Student: The target is a peptidase from Enterobacterales.

Target sequence: MSLSACTTKPPPAPNVRYQENLKTKCAAQLPRLTGTTGRDAAELLIIYLDIYGQCAARHNQLIDEINLRENLLNGKN

Starting minibinder: SEKEFEKLLESAKRLIASKDFREAPPKLIKLAIRIVRLLIESGFRMSPKAQRIIASYLNEFADMIEKLQ

This is the structural model for those sequences.
């Protein structure tokens, strides 16, 4: 039933639909170090931290919404 | 460019302490902190030995993130 997300957001219902940005997959492969300076290494670390933080937050929110829906549909299961 | 390096280190410290990252697995947090310490000790101009060590830790960090995703 919820296999396909609507690209338009209907305003009157509670926001129980999955938002489009929540269906974005996280980066599968991350860039690797190619420079030799501390700047290059620090910049790469920031990229990793930023990717992880944004992806983890999106994933956790999606999981919470899935669990909520499953609890409502299944009742006590 | 060295000024940029110090700005990037401060940004990394801030991100590690952020709410989004504080819930990361402990091994990932410890690795991020270790990389920051190595960068502070090595400075802007990394010796060839520091380059290899820091690259190795960065690769491990990326590998762990890729496995979590």
């Amino acid at each position: 039933m919820s296999l396909s997300a609507c690209t338009t957001k209907p305003p009157p219902a509670p926001n129980v639909r999955y938002q489009e940005n929540l269906k974005t997959k996280c980066a599968a492969q991350l860039p690797r170090l190619t420079g030799t300076t501390g700047r290059d290494a620090a910049e790469l670390l920031i990229i990793y931290l930023d990717i992880y933080g944004q992806c983890a937050a999106r994933h956790n929110q999606l999981i919470d919404e899935i669990n909520l829906r499953e609890n409502l549909l299944n009742g006590k299961n | 460019s060295e000024k940029e390096f110090e700005k990037l280190l401060e940004s990394a410290k801030r991100l590690i302490a952020s709410k989004d990252f504080r819930e990361a697995p402990p091994k990932l947090i410890k690795l991020a902190i270790r990389i920051v310490r190595l960068l502070i000790e090595s400075g802007f101009r990394m010796s060839p030995k520091a380059q290899r060590i820091i690259a190795s830790y960065l690769n491990e960090f990326a590998d762990m993130i890729e496995k979590l995703q």

All structures and binding outcomes here come from computation rather than experiment.

The first mutant is Met46→Gln + Glu66→Lys. The binder's Met46, in a loop, touches target Thr36, Thr37, Gly38 and Ala41. Its Glu66, in helix 4, forms a salt bridge with target Arg32 and a hydrogen bond to the Leu30 backbone. What happens?

Tutor: It is predicted to bind worse, so the start remains the working design. Gln46 reaches only target Thr37 and Gly38. Lys66 still touches Leu30 but makes neither polar interaction, and binder Asp63 also loses its bridge to Arg32. A positive charge near that arginine is a plausible cause, though the edits are not separated.

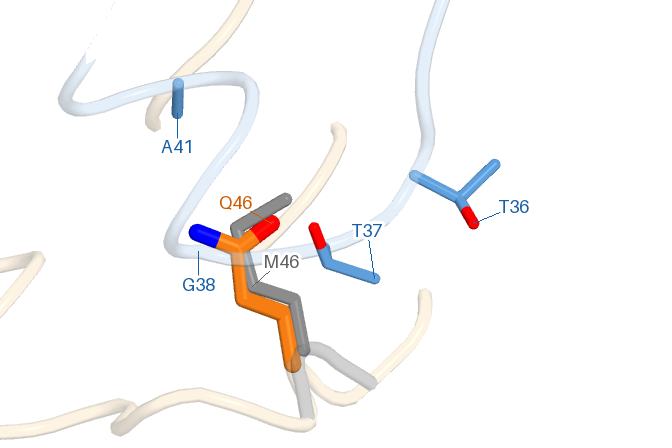
Met46→Gln beside target Thr36, Thr37, Gly38 and Ala41, with the old side chain gray, the new one orange and target residues blue. Here and below, any dashes link polar atoms that lie close in one sampled model; the text follows the consensus of the predictions, so the two can differ.

Student: What about Ala12→Asp in helix 1? The alanine only grazes target Leu45, Ile46 and Leu49.

Tutor: Predicted affinity decreases. Asp12 meets target Leu49 but lies near Asp50, and binder Glu4 loses its salt bridge to target Arg39. A carboxylate probably fits poorly between hydrophobic side chains and another negative charge.

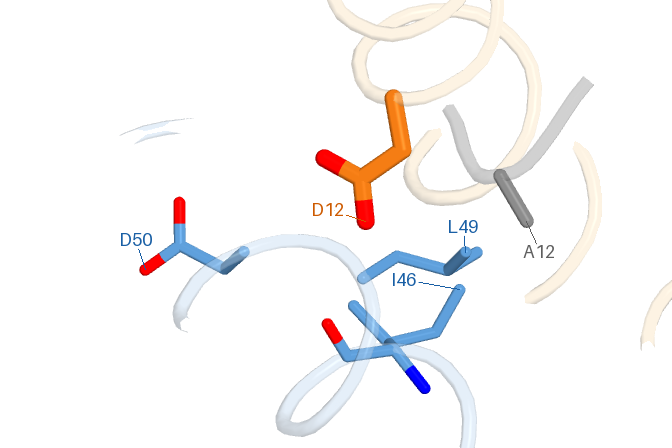
Ala12→Asp near target Ile46, Leu49 and Asp50, with the old binder laid onto the new pose.

Student: Next is Leu9→Ile + Asp63→Leu. Leu9 in helix 1 brushes target Ala42, while Asp63 in helix 4 pairs with target Arg32.

Tutor: Predicted binding is about the same, and neither edit is kept. Ile9 stays marginal and Leu63 gives up the salt bridge. Binder Asn59 gains a hydrogen bond to target Arg32, which may compensate.

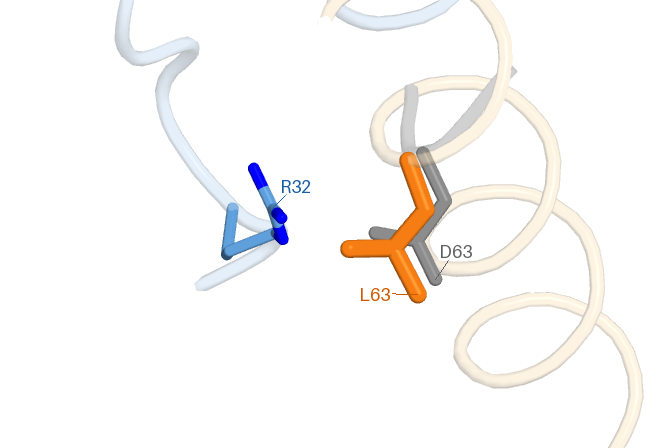
Asp63→Leu beside target Arg32.

Student: And Asp20→Tyr + Ala62→Met? Asp20 in helix 2 touches target Gly53, and Ala62 in helix 4 sits against target Leu30, Arg32 and Tyr48.

Tutor: The pair is computed to be unfavorable. Tyr20 extends to target Ala57, but Met62 and binder Asp63 both lose Arg32, and binder Ile65 loses target Leu30. Methionine may be too long for the space alanine fills, although the tyrosine could also contribute.

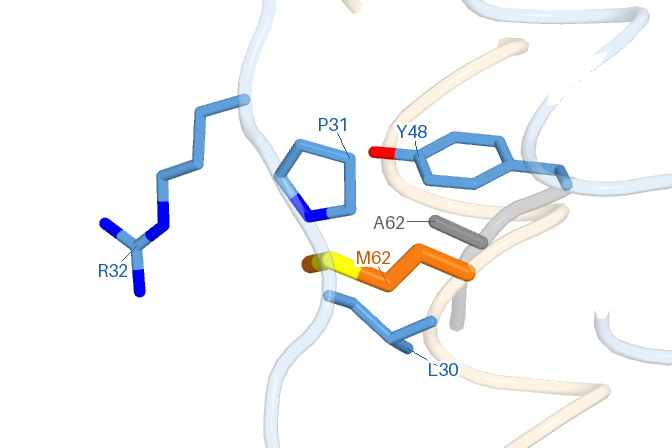
Ala62→Met among target Leu30, Pro31, Arg32 and Tyr48.

Student: Ile16→Ala shortens a helix 1 residue that rests on target Leu49. Does that matter?

Tutor: Predicted affinity is essentially unchanged, and the working design stays. Ala16 hardly reaches Leu49, while binder Ala12 settles against target Leu45. Other binder residues also cover Leu49, which may make this contact dispensable.

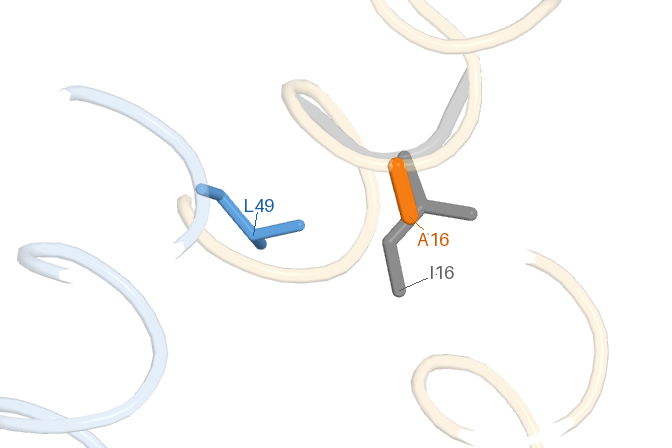
Ile16→Ala beside target Leu49.

Student: Consider Leu39→Tyr + Ile65→Ala. Leu39 in helix 3 contacts target Ala41 and Ala42, and Ile65 in helix 4 contacts target Leu30, Tyr48 and Tyr52.

Tutor: This mutant is predicted to bind far worse. No reliable bound arrangement emerges, so there are no new contacts to read. Tyrosine might crowd the start of the target helix, and alanine might leave a hydrophobic gap, but either explanation is conjecture.

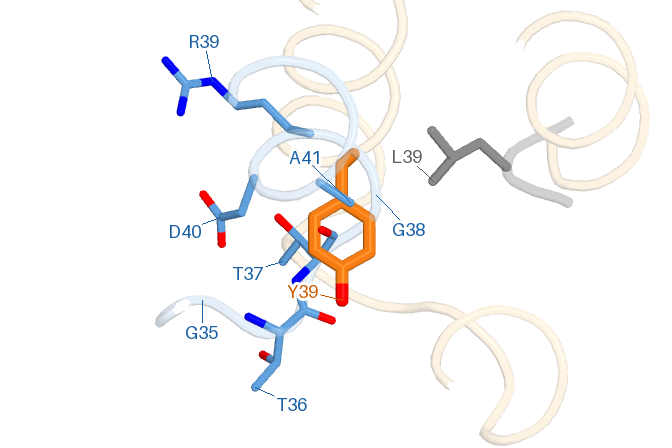
Leu39→Tyr laid onto the earlier design's pose, beside the target stretch from Gly35 to Ala41.

Student: How does Phe44→Leu + Ala62→Glu fare? Phe44, in a loop, touches target Thr37 and Arg39 and shares a backbone hydrogen bond with Gly38. Ala62 lies against target Leu30, Arg32 and Tyr48.

Tutor: Predicted affinity decreases sharply, and the binder cannot be placed with confidence. Glutamate could in principle pair with target Arg32, but it may not fit where alanine does. The loop edit's share is unknown.

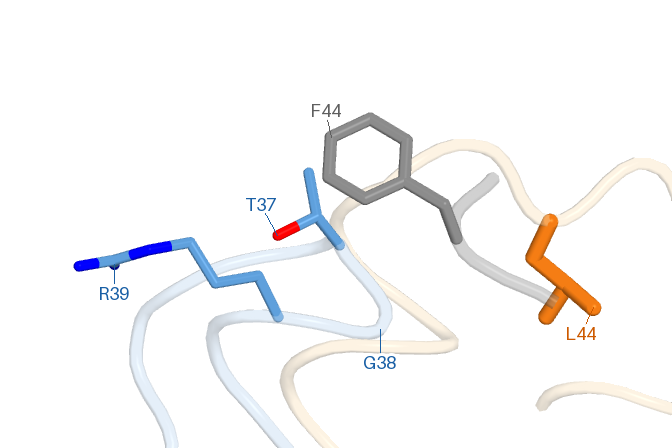
Phe44→Leu laid onto the earlier design's pose, near target Thr37, Gly38 and Arg39.

Student: What does Leu58→Phe do? This helix 4 leucine nestles against target Ala41, Leu45 and Tyr48.

Tutor: It is computed to be unfavorable. Phe58 keeps those partners and adds target Leu33 and Leu44, while binder Ile65 loses target Tyr48. The ring may disturb the fit of helix 4, so touching more residues need not mean fitting better.

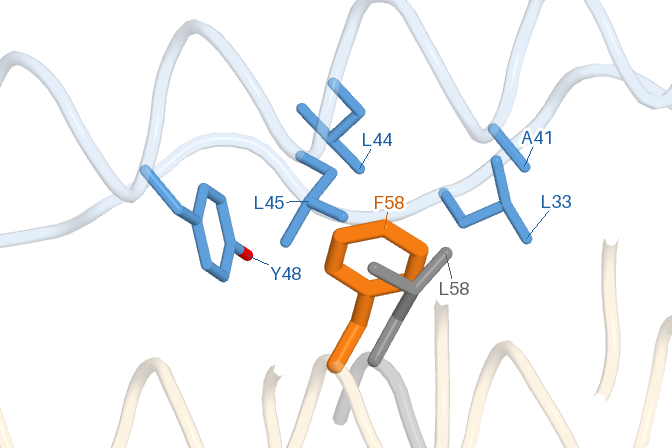
Leu58→Phe among target Leu33, Ala41, Leu44, Leu45 and Tyr48.

Student: And Lys13→Ala, at a helix 1 position with no consistent target contact?

Tutor: The edit is computed to be neutral and is not kept. Alanine makes no lasting contact either, as expected for a position outside the interface.

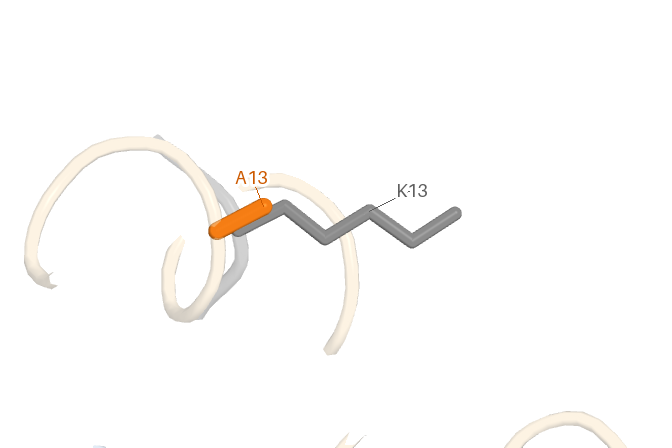
Lys13→Ala, with no target residue close enough to be drawn.

Student: Now Phe44→Asp. The phenylalanine lies against target Thr37 and Arg39, with its backbone hydrogen-bonded to Gly38.

Tutor: This mutant is predicted to bind better and becomes the working design. Asp44 keeps the backbone bond, adds hydrogen bonds to the backbones of target Gly38 and Arg39, and forms a salt bridge with Arg39. Those residues begin a helix, where backbone NH groups lack their usual partners. Aspartate probably caps that helix end while also matching the arginine's charge.

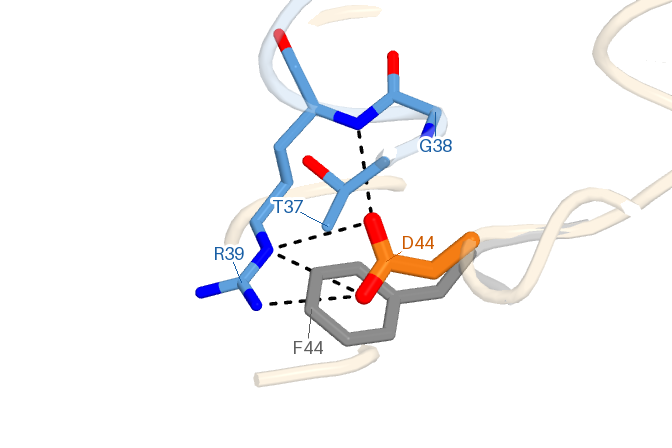
Phe44→Asp beside target Thr37, Gly38 and Arg39.

Student: On that design, what about Ile16→Trp + Leu58→Tyr? Ile16 touches target Leu49, and Leu58 touches target Ala41, Leu45 and Tyr48.

Tutor: Predicted affinity decreases greatly. Trp16 still meets Leu49. Tyr58 adds target Leu33 and Leu44 and hydrogen-bonds to the Ala41 and Leu45 backbones, yet binder Leu8, Asp20 and Leu39 each lose contact with a partner. As with phenylalanine, a ring at 58 may wedge the surfaces apart, though tryptophan could add to the cost.

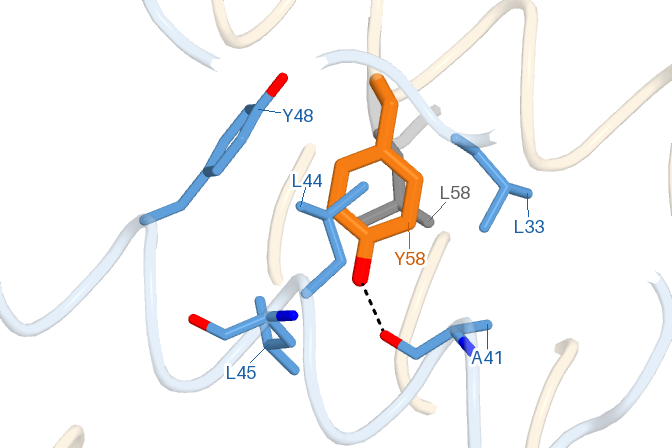
Leu58→Tyr among target Leu33, Ala41, Leu44, Leu45 and Tyr48.

Student: Leu15→Asn + Ile16→Val changes neighbors in helix 1. Both contact target Leu49, and Leu15 also reaches target Ile46.

Tutor: Predicted binding holds about level, so the working design stays. Both new residues touch Leu49. Asn15 lets go of target Ile46, but binder Ala12 picks it up, which may explain the tolerance.

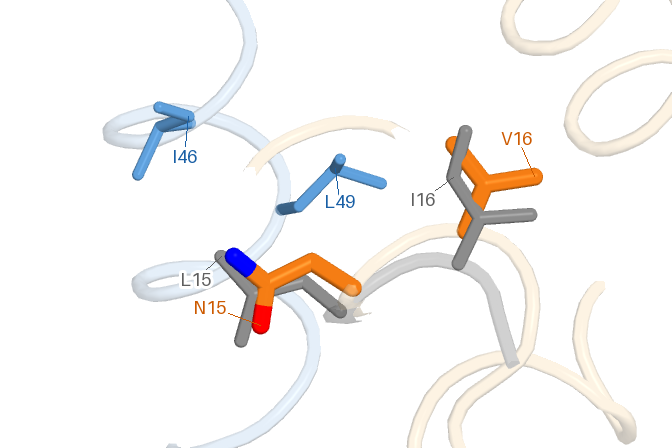
Leu15→Asn + Ile16→Val beside target Ile46 and Leu49.

Student: What of Phe5→Tyr + Gln51→Asn? Phe5 in helix 1 covers target Gly38 and Arg39, and Gln51 in helix 4 meets target Thr36.

Tutor: There is little change in predicted affinity, and neither edit carries forward. Tyr5 keeps the same partners, while Asn51 only skims target Leu33, Gly35 and Thr36. The added hydroxyl seems harmless and the glutamine contact minor.

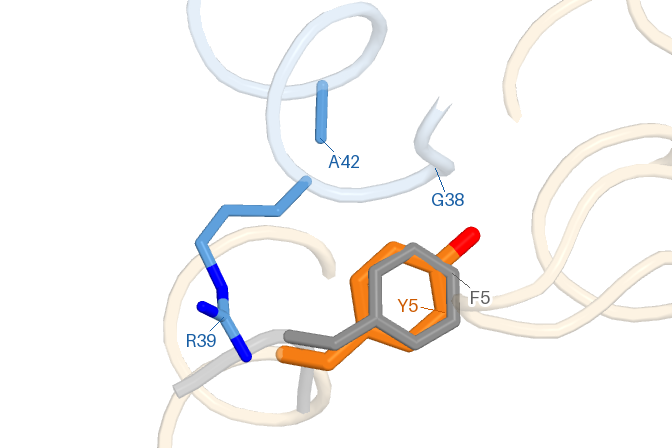
Phe5→Tyr near target Gly38, Arg39 and Ala42.

Student: Next comes Ala12→Pro + Phe61→Tyr. Ala12 lightly touches target Leu45, Ile46 and Leu49, and Phe61 in helix 4 lies against target Leu45, Tyr48 and Leu49.

Tutor: The mutant is predicted to bind worse. Pro12 contacts target Leu45 and Ile46, but Tyr61 retains only Tyr48. A hydroxyl may suit the leucine patch poorly, and proline can distort a helix, so either edit could be responsible.

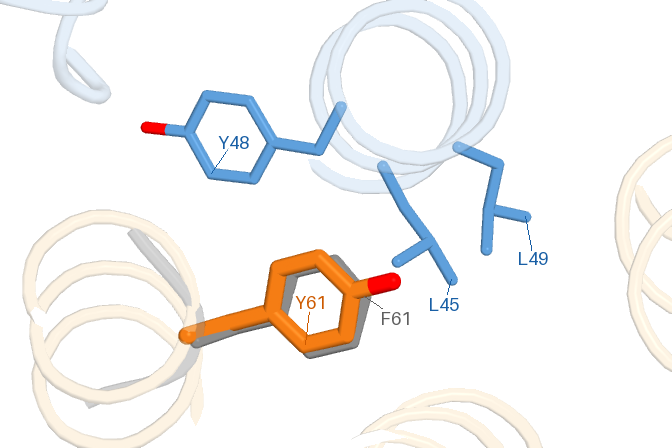
Phe61→Tyr beside target Leu45, Tyr48 and Leu49.

Student: How about Asp20→Glu + Ile65→Tyr? Asp20 touches target Gly53, and Ile65 sits among target Leu30, Tyr48 and Tyr52.

Tutor: Predicted affinity increases, and both edits join Asp44 in the working design. Glu20 adds target Ala57. Tyr65 keeps target Leu30 and Tyr52, trades Tyr48 for Ala27 and Ile51, and hydrogen-bonds to the Ala27 backbone. Tyrosine plausibly suits a hydrophobic site with an exposed backbone at its edge, but the gain belongs to the pair.

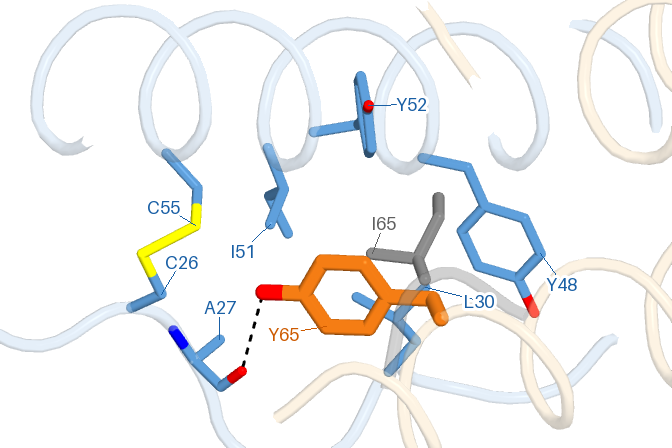
Ile65→Tyr among target Cys26, Ala27, Leu30, Tyr48, Ile51, Tyr52 and Cys55.

Student: And Pro25→Leu + Ala62→Ile? Pro25, in a loop, just grazes target Tyr52, while Ala62 still meets target Leu30, Arg32 and Tyr48.

Tutor: This is computed to be strongly unfavorable, with no dependable complex to inspect. Every mutant that enlarges Ala62 fares worse, suggesting a tight space. Each also carries another edit, however, and here losing proline might reshape the loop.

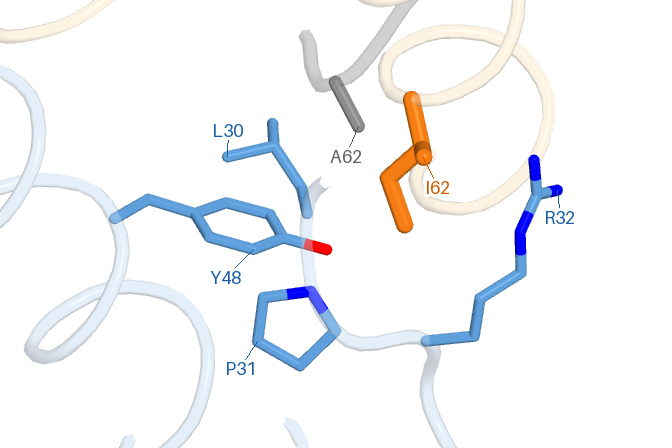
Ala62→Ile near target Leu30, Pro31, Arg32 and Tyr48.

Student: What happens with Leu8→Lys? This helix 1 leucine contacts target Arg39, Ala42, Glu43 and Ile46.

Tutor: It is predicted to bind about equally well, so leucine stays. Lys8 forms a salt bridge with target Glu43 and keeps Arg39 and Ile46, but loses Ala42. The new charge pair may simply offset lost hydrophobic contact.

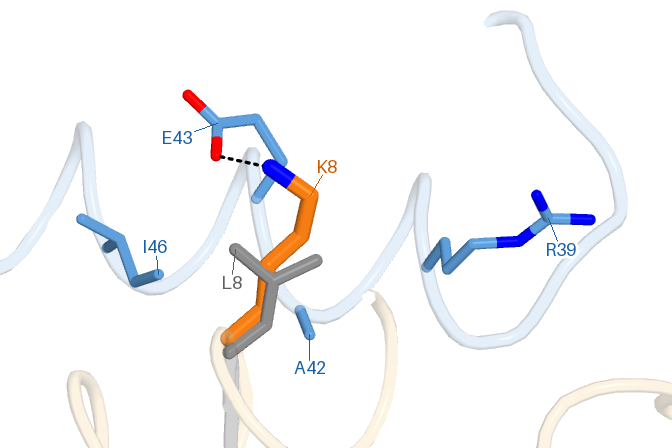
Leu8→Lys beside target Arg39, Ala42, Glu43 and Ile46.

Student: Consider Phe21→Met + Met46→Asp. Phe21 in helix 2 rests against target Leu49 and Tyr52, and Met46 runs along target Thr36, Thr37 and Gly38.

Tutor: Predicted affinity stays much the same, and the working design is retained. Met21 keeps both partners, suggesting that a flexible hydrophobic chain can replace the ring. Asp46 scarcely reaches the threonines, and binder Asp44 loses a hydrogen bond to target Gly38. New contacts from binder Glu20 to target Ala56 and binder Leu58 to target Leu44 may compensate.

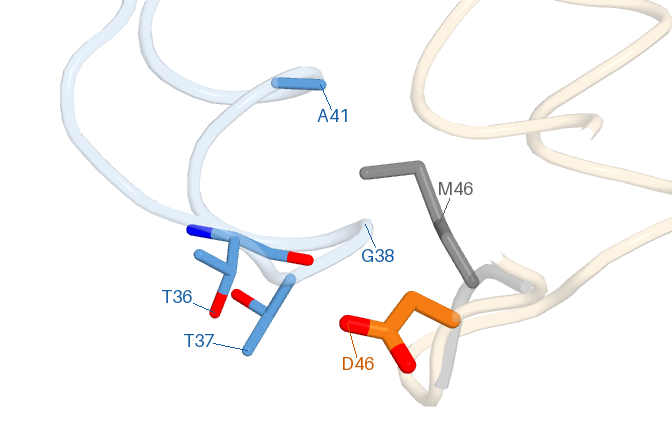
Met46→Asp near target Thr36, Thr37, Gly38 and Ala41.

Student: Which design is best overall?

Tutor: The one carrying Asp20→Glu + Phe44→Asp + Ile65→Tyr. It is predicted to bind far better than the start, with a confidently modelled interface.

Final sequence: SEKEFEKLLESAKRLIASKEFREAPPKLIKLAIRIVRLLIESGDRMSPKAQRIIASYLNEFADMYEKLQ

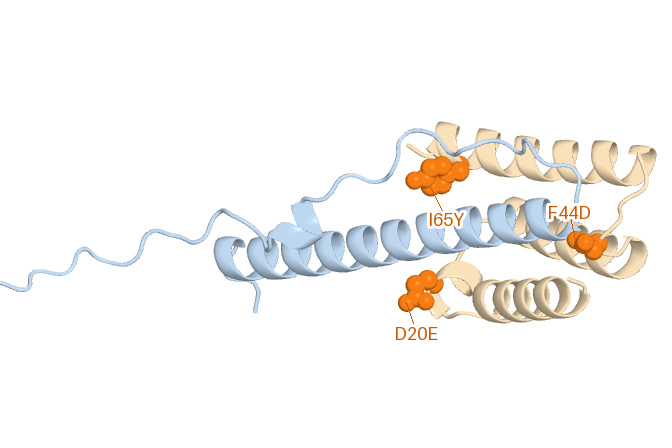
The final complex, with the target pale blue, the binder pale orange and the side chains that differ from the start as orange spheres.

Student: So what does this target want from a binder?

Tutor: The predictions favor a closely fitted hydrophobic center with polar anchors at its edges. Binder Phe21, Leu28, Ile35, Leu58 and Phe61 cover target Leu45, Tyr48, Leu49 and Tyr52. The clearest gain is aspartate at binder position 44, facing target Gly38 and Arg39. Tyrosine at 65, reaching the target Ala27 backbone, is favored together with glutamate at 20, while binder Glu66 complements target Arg32.

Binder positions 8, 13 and 16 tolerate the single edits tried, and 5, 9, 15, 21, 46, 51 and 63 tolerate certain paired ones. The predictions argue against an acid at 12 or an aromatic ring at 58. Less firmly, because the evidence comes from paired edits, they favor keeping Leu39 and Phe61 and avoiding enlargement at 62, truncation at 65 or a positive charge at 66.